# Fitting a minibinder to a Bacillaceae sporulation protein

Let's begin with a tyrosine. It sits on a helix near the start of our target, a sporulation protein from Bacillaceae, offering a flat ring and a hydroxyl group amid charged neighbours. Facing it is a 94-residue minibinder.

The target sequence, possibly a single domain: MDVSLRYLLESLSNYIDDDEEANEVYVKLKRNSFKNEKDFSKSLSTREIEKMNQIIKNEIHYANEENDEKRSKELNEVYENLF

The starting binder: SFSPAERQESIDGLVAAVREFGIMPGASPEEVRALARAHIDHLAEGKSGELLDQLFERWGDRVPIDNLFRAIKEARILLRAVRERQRQEAAAAN

Predicted starting complex, target first:
């Protein structure tokens, strides 16, 4: 699994208990071998993409608030490739 | 940025999470506590990404990945709660 996708998967895991769309994306990403963010994004509906956008922005905010440079970098890479 | 008591509370919480989710199978209690201390220090320094990489490399093939993520989530929740208390105390002092 691509390193940036691993960070995305970890981020999604924080939302799977309360958000059905987040859980659907999480399961899809966990069970499939995607080479990179672009191959993964091609597998998603518009609704799933919108949900991920909200989640990724929120998690980038947390990474920046925590001064977590590696996590911020990897999540920003995912964001740039999906949006 | 942590008081000694707040840091110890976070470490104890992570030790409990490691045990609850079984993410360090075969590790001694001393090994679990040493790792928890290093993890809390990494989180406080904004290095949770490096921690995720280390846990995945060491135990990713030996435990369900959901359990690794649950333990990291618990550590972040504890850290955020400690930081929120620090902000409230600082605001009250000023």
């Amino acid at each position: 699994m691509d390193v940036s996708l691993r960070y995305l998967l970890e981020s999604l895991s924080n939302y799977i208990d309360d958000d059905e769309e987040a859980n659907e994306v999480y399961v899809k990403l966990k069970r499939n071998s995607f080479k990179n963010e672009k191959d993964f994004s091609k597998s998603l509906s518009t609704r799933e993409i919108e949900k991920m956008n909200q989640i990724i922005k929120n998690e980038i905010h947390y990474a920046n608030e925590e001064n977590d440079e590696k996590r911020s970098k990897e999540l920003n890479e995912v964001y740039e490739n999906l949006f | 940025s942590f008081s000694p008591a707040e840091r110890q509370e976070s470490i104890d919480g992570l030790v409990a999470a490691v045990r609850e989710f079984g993410i360090m199978p075969g590790a001694s209690p001393e090994e679990v506590r040493a790792l928890a201390r290093a993890h809390i220090d990494h989180l406080a320094e904004g290095k949770s990404g490096e921690l995720l990489d280390q846990l995945f490399e060491r135990w990713g093939d030996r435990v369900p990945i959901d359990n690794l993520f649950r333990a990291i989530k618990e550590a972040r929740i504890l850290l955020r709660a400690v930081r929120e208390r620090q902000r409230q105390e600082a605001a009250a002092a000023n």

That tyrosine is the target's Tyr7, and the binder approaches the site with its third and fourth helices. Every structure here is computed, and every outcome is a prediction model's judgement of the interface, with nothing measured. Each trial makes substitutions in the current lead, initially the starting binder.

## E50S, E57I, D66E and R83N

On helix 4, binder Asp66 hydrogen-bonds to target Tyr26 and forms a salt bridge with Lys30. Glu50 and Arg83 only graze the target, and Glu57 makes no lasting contact.

Predicted binding is far weaker, and the model cannot place the binder reliably. Glutamate keeps aspartate's charge but may overreach its partners, though any of these substitutions could be responsible.

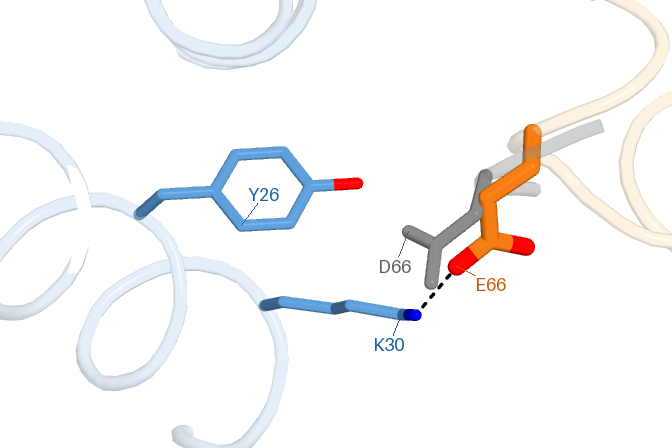
D66E beside target Tyr26 and Lys30, with the old side chain gray, the new one orange and target residues blue. The close-ups each come from a single predicted structure, whose polar contacts are dashed; a bond that most other predictions lack is treated as absent in the text.

## S48E, R76F and R80H

Binder Ser48, on helix 3, hydrogen-bonds to Asp68 in a target loop. On helix 4, Arg76 and Arg80 pair with target Glu10 and Glu66, respectively.

This variant comes out far behind in the prediction, with no dependable pose. Removing these positive charges while adding a negative one probably suits the acidic patch poorly.

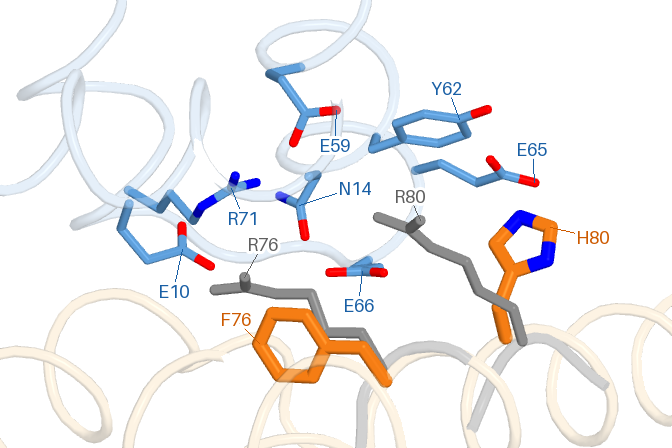
R76F and R80H laid onto the earlier pose, near target Glu10, Glu66 and Arg71.

## G49A, D66A, R76L and R87H

The backbone of binder Gly49, on helix 3, hydrogen-bonds to target Tyr7 and Asp68. Asp66 and Arg76 hold their salt bridges, while Arg87 has no regular partner.

Predicted binding is greatly reduced, and the placement is uncertain. Alanine and leucine cannot replace those salt bridges, so we learn little about position 49 itself.

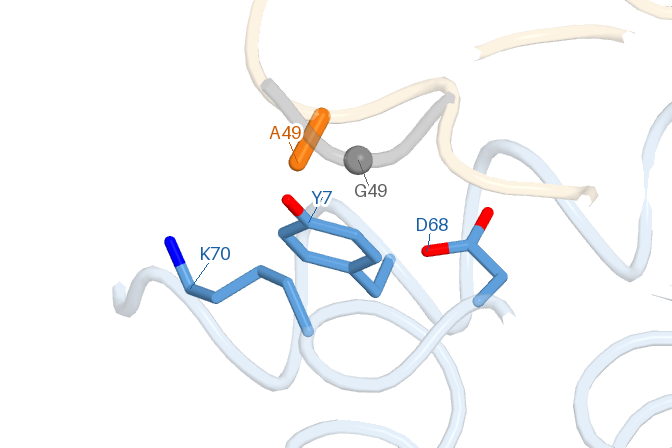
G49A laid onto the earlier pose, beside target Tyr7, Asp68 and Lys70.

## D53V and F56V

On helix 3, binder Asp53 pairs with target Arg6 and Lys70 and both touches and hydrogen-bonds to Tyr7. Phe56 rests against Arg6.

Predicted binding is weaker, without a trustworthy pose. Valine offers neither a charge nor a broad ring, and it tends to favour helices less, so several explanations are open.

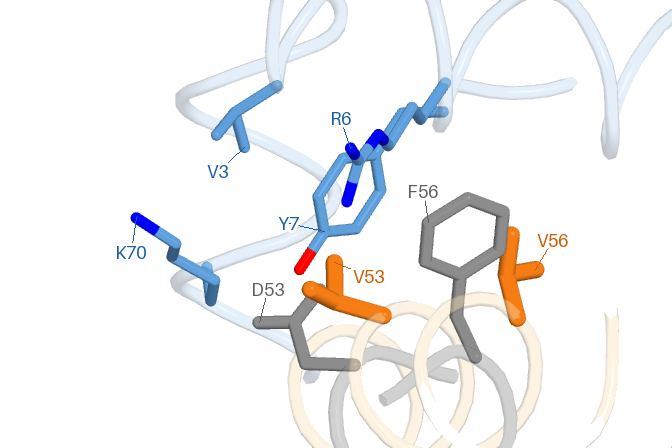
D53V and F56V near target Arg6, Tyr7 and Lys70.

## K47V, F69W, R76G and R87I

Binder Phe69, on helix 4, nestles among target Leu9, Glu10, Ser13 and Tyr26. Lys47, in a loop, brushes target Asp68, Arg76 pairs with Glu10, and Arg87 is unengaged.

The variant falls far behind in the prediction and finds no settled position. Tryptophan may be too bulky, while glycine removes a salt bridge and may loosen the helix.

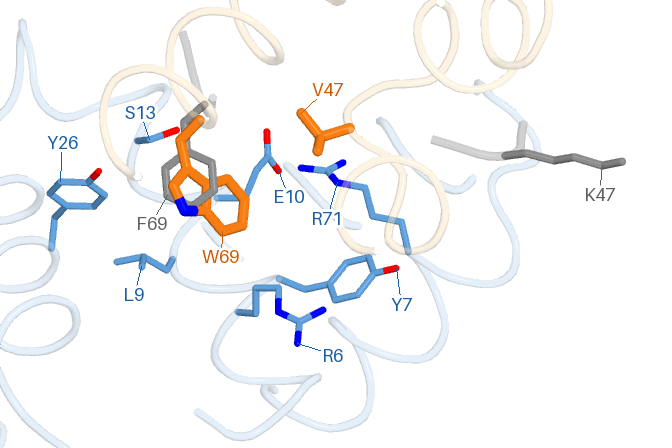
F69W and K47V laid onto the earlier pose, with target Tyr7, Leu9, Glu10, Ser13 and Tyr26.

## K47P, F56N and R76K

Again we change binder Lys47 near target Asp68, Phe56 against Arg6, and Arg76 opposite Glu10.

Predicted binding is much weaker, with no reliable arrangement. Lysine preserves the charge but lacks arginine's flat, hydrogen-bonding tip. That could matter, as could the new proline or the missing ring.

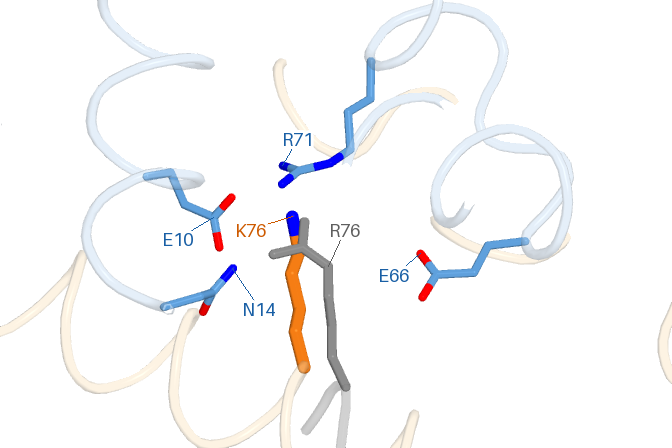
R76K among target Glu10, Asn14, Glu66 and Arg71.

## S48N and R70S

Binder Ser48 holds target Asp68 through backbone and side chain. Arg70, on helix 4, forms a salt bridge with target Asp17.

Predicted binding is essentially unchanged. Asn48 keeps a hydrogen bond to Asp68 but loses the backbone one, Ser70 has no lasting contact, and binder Ile72 now meets target Glu10. Arg70 seems dispensable, perhaps because binder Lys73 also pairs with Asp17. The current lead stays.

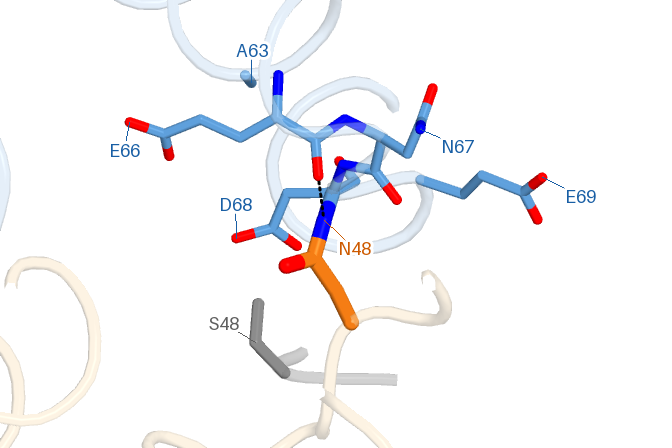
S48N near target Asn67 and Asp68, with the old binder laid onto the new pose.

## Q8A and G49Q

Binder Gln8, on helix 1, has no regular contact with the target. Gly49 bonds to target Tyr7 and Asp68 through its backbone.

Predicted binding is improved, and both substitutions enter the current lead. Gln49 lies against target Tyr7, Lys70 and Arg71, hydrogen-bonds to Arg71 and keeps the backbone bond to Asp68. Binder Arg83 also reaches the backbone of target Glu66, although Leu52, Asp53 and Ile65 give up some packing. Glutamine plausibly fills space that glycine leaves empty, but Q8A may contribute.

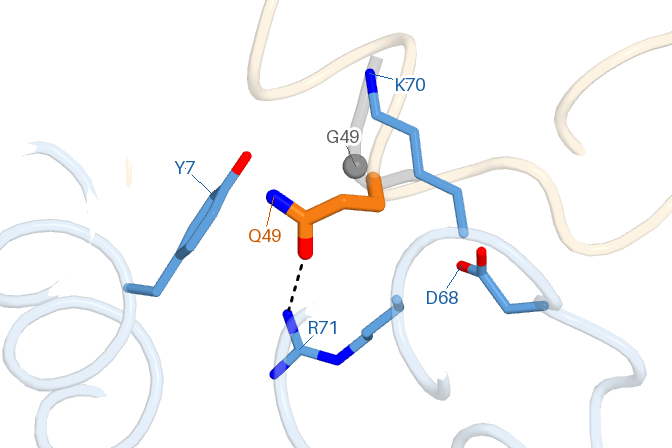
G49Q among target Tyr7, Asp68, Lys70 and Arg71.

## K47Q, Q49M, F69Y and R76N

Binder Lys47 skims target Asp68, and Gln49 bonds to Arg71. Phe69 sits by target Leu9 and Tyr26, while Arg76 pairs with Glu10 and leans on Arg71.

Predicted binding drops sharply, leaving the pose unresolved. Methionine lacks glutamine's amide, tyrosine adds a hydroxyl to a packed spot, and asparagine is short and neutral. Each could cost something.

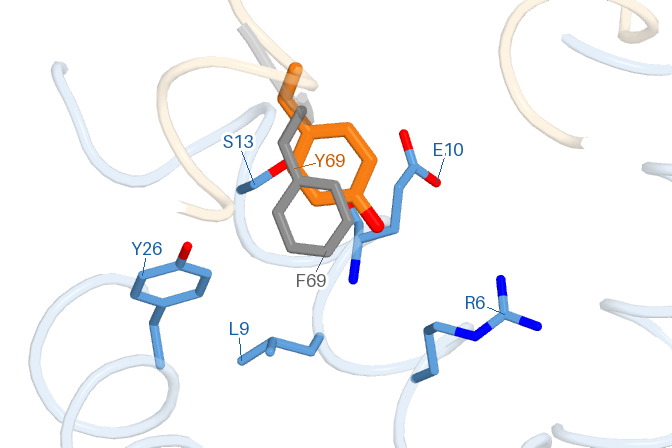
F69Y laid onto the earlier pose, among target Leu9, Glu10, Ser13 and Tyr26.

## E45P, D53L, F69L and R70Q

Binder Glu45, on helix 2, grazes target Glu66 and Asn67. Asp53 pairs with target Arg6 and Lys70, Phe69 fills its niche, and Arg70 pairs with Asp17.

Here the prediction puts the variant far behind and offers no firm placement. Proline may disrupt the helix, and leucine cannot answer the positive charges facing position 53.

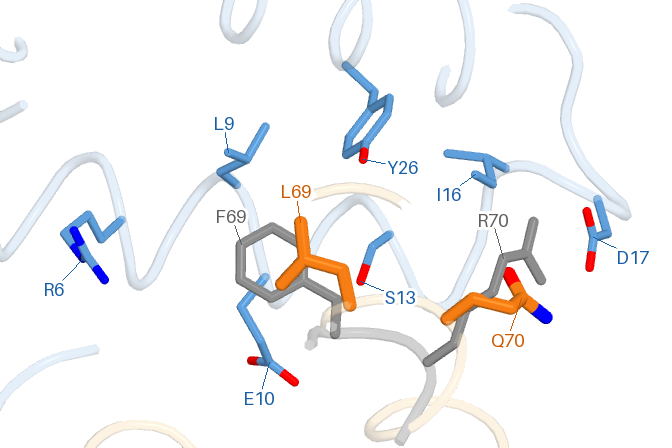
F69L and R70Q near target Leu9, Ser13, Asp17 and Tyr26.

## F69L and R70T

Now just two neighbours change: binder Phe69, against target Leu9, Glu10, Ser13 and Tyr26, and Arg70, opposite Asp17.

Predicted binding is reduced. Leu69 touches the same residues, Thr70 loses the salt bridge, and binder Arg80 moves near the like-charged target Arg71. Since losing Arg70 was tolerated earlier, we might suspect that leucine fills the niche less fully than the ring.

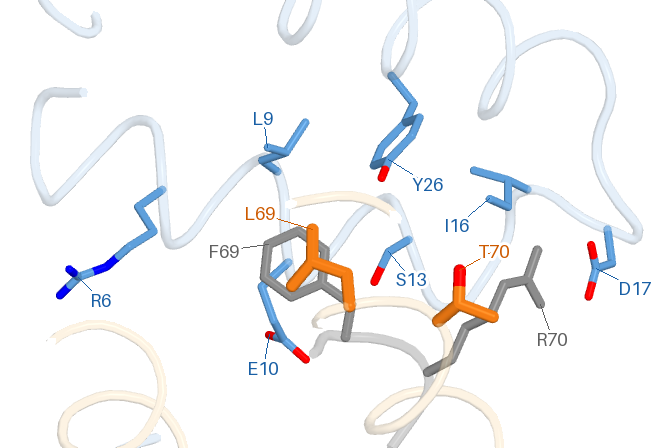
F69L and R70T with target Leu9, Glu10, Ser13, Asp17 and Tyr26.

## H42R, Q54E, F56L and E89R

Binder Phe56 lies against target Arg6. His42, Gln54 and Glu89, on helices 2, 3 and 4, have no persistent contacts with the target.

This variant comes out ahead in the prediction and becomes the current lead, with all four substitutions. Yet Leu56 only grazes Arg6, the other new residues stay unengaged, and binder Arg83 loses its hydrogen bond. The contacts do not explain the gain.

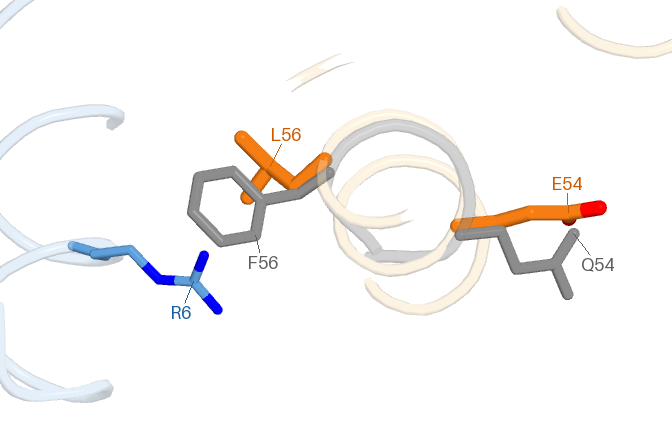
F56L and Q54E, with target Arg6.

## S48E, R83L and R87P

Binder Ser48 hydrogen-bonds to target Asp68, Arg83 brushes Glu66, and Arg87 remains free.

Predicted binding is weaker. Glu48 keeps the backbone bond but brings negative charge near target Glu66 and Asp68. Leu83 and Pro87 touch little or nothing, and binder Arg80 loses its salt bridge, though new hydrogen bonds form elsewhere. Repulsion is a likely contributor, and proline may strain helix 4.

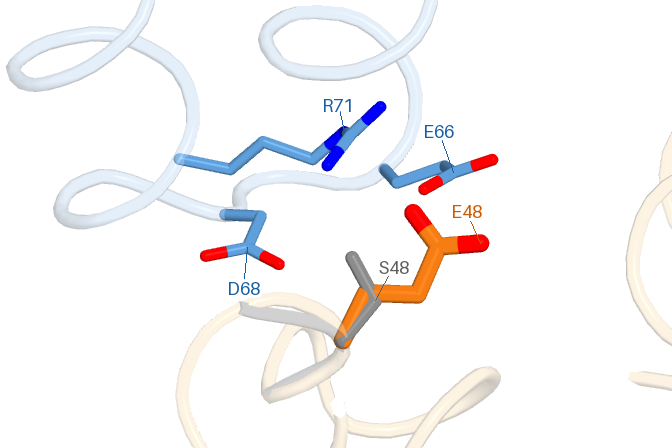
S48E near target Glu66, Asp68 and Arg71.

## S48T, Q49R, K73R and N94Q

Binder Ser48 bonds to target Asp68, and Gln49 to Asp68 and Arg71. Lys73 touches target Asn14 and pairs with Asp17, while terminal Asn94 has no partner.

Predicted binding is greatly reduced. Thr48 and Arg73 preserve their contacts, and Gln94 stays free. Arg49 gains a salt bridge to target Glu74 but loses the bonds to Asp68 and Arg71 and approaches positive Lys70, which binder Asp53 releases. A positive charge probably fits poorly here.

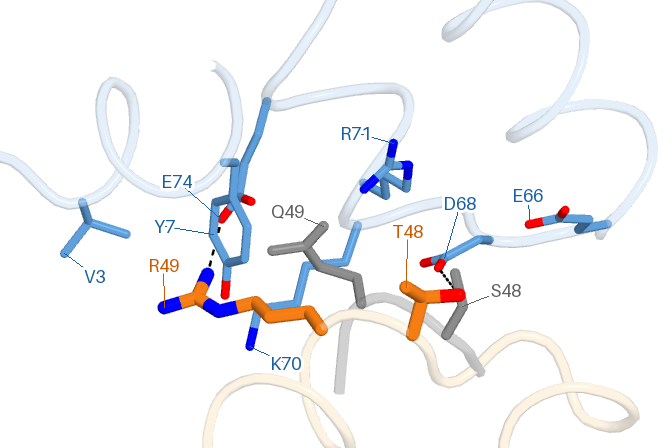
Q49R and S48T with target Tyr7, Asp68, Lys70, Arg71 and Glu74.

## E50K and R76A

Binder Glu50, on helix 3, lightly touches target Lys70. Arg76 pairs with target Glu10, close to Arg71.

The variant lands far behind in the prediction, without a credible pose. Lys50 may repel the target's lysine. Every variant lacking Arg76 has also lost its pose, which suggests that arginine matters, although it never changes alone.

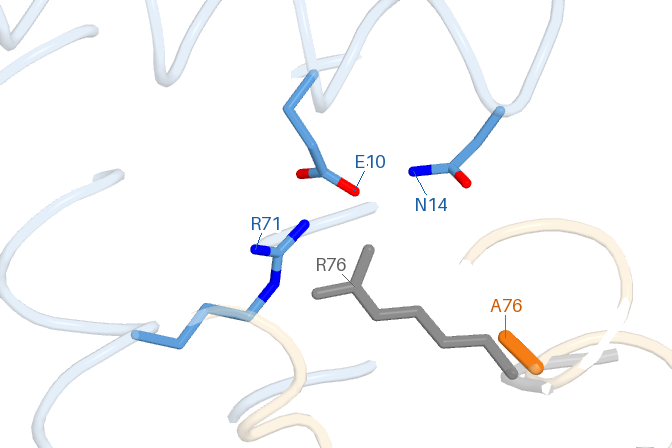
R76A laid onto the earlier pose, near target Glu10, Asn14 and Arg71.

## L56I, K73G and R83A

Binder Leu56 and Arg83 skim target Arg6 and Glu66, respectively. Lys73 engages target Asn14 and Asp17.

Predicted binding is far weaker. Ile56 still grazes Arg6, Ala83 loses touch, and Gly73 surrenders the salt bridge, while binder Phe69 parts from target Tyr26. Glycine is the likeliest cause, removing a charge and perhaps softening the helix.

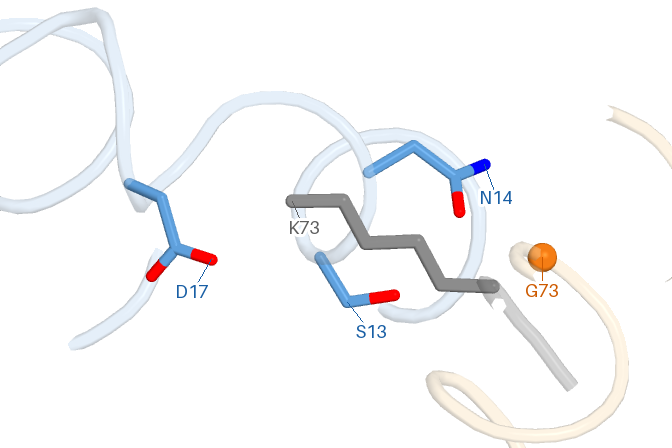
K73G opposite target Ser13, Asn14 and Asp17.

## Q49N and R87L

Binder Gln49 spans target Tyr7, Asp68, Lys70 and Arg71. Arg87 has no stable contact.

Predicted binding falls steeply. Asn49 touches only Tyr7, and Leu87 stays free. Binder Ser48 loses its backbone bond to Asp68, and Asp53 its salt bridge to Lys70. One carbon shorter than glutamine, asparagine may hold its amide in the wrong place for these neighbours.

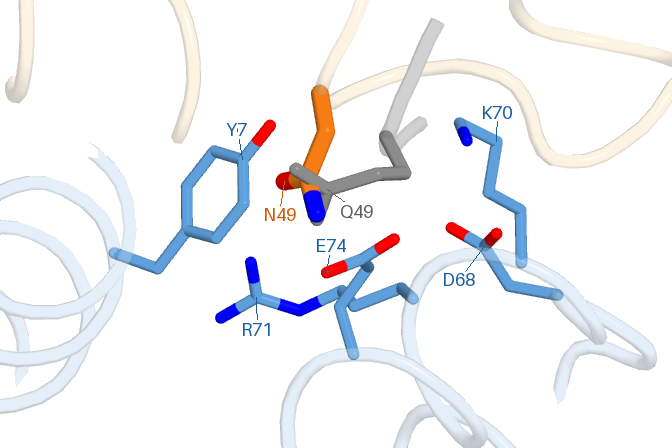
Q49N among target Tyr7, Asp68, Lys70, Arg71 and Glu74.

## S10A, H39T and L56F

Binder Ser10 and His39, on helices 1 and 2, make no lasting contact with the target. Leu56 grazes target Arg6.

Predicted binding is far stronger, and all three substitutions join the current lead. Ala10 and Thr39 remain unengaged, while Phe56 and Leu52 press against Arg6. Binder Glu50 takes over the Lys70 salt bridge from Asp53, Ile72 meets target Glu10, and Gln49 loses its hydrogen bond to Arg71.

A ring suits arginine's flat, charged tip. Still, the earlier variant that removed this ring also came out ahead, so the remote substitutions may share the credit.

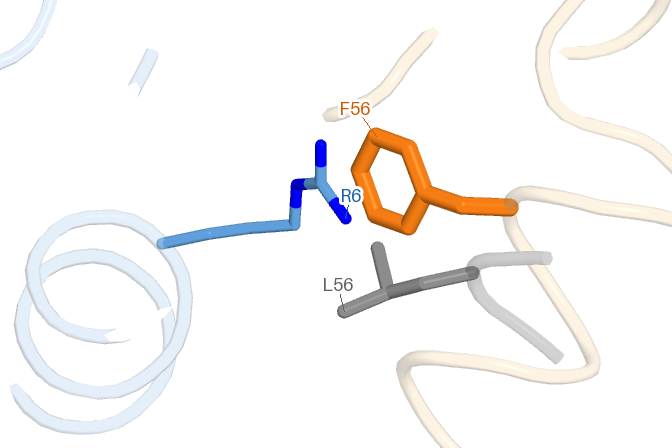
L56F beside target Arg6.

## What this target wants

That last variant is the best overall, far ahead of the start in the prediction and with a confidently modelled interface. It carries Q8A, S10A, H39T, H42R, G49Q, Q54E and E89R.

Its sequence: SFSPAERAEAIDGLVAAVREFGIMPGASPEEVRALARATIDRLAEGKSQELLDELFERWGDRVPIDNLFRAIKEARILLRAVRERQRQRAAAAN

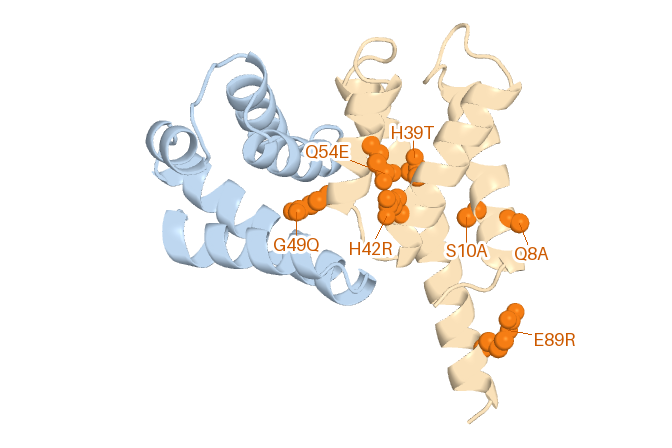
The final complex, with the target pale blue, the binder pale orange and side chains that differ from the start as orange spheres.

On binder helix 3, the predictions favor a small, neutral hydrogen-bonding residue at 48 for target Asp68. They favor glutamine at 49, lying against target Tyr7, Lys70 and Arg71 and, in the final model, bonding to Glu74. Acidic residues at 50 and 53 suit target Lys70 and Tyr7, while Leu52 and Phe56 cover Arg6.

On helix 4, they favor Asp66 for target Tyr26 and Lys30, and phenylalanine at 69 for the niche by Leu9. Positive side chains then meet the target's acids: Lys73 with Asp17, Arg76 with Glu10 and Glu66, Arg80 with Glu66, and Arg87 with Glu65. Binder Arg70 appears more negotiable.

The predictions argue against replacing Arg76, against negative charge at 48, against positive charge at 49 or 50, and against shortening Gln49 to asparagine. Hydrophobic residues at 53 and new glycines or prolines within helices also fare poorly. Because substitutions always come in groups, each preference remains an inference for experiments to test.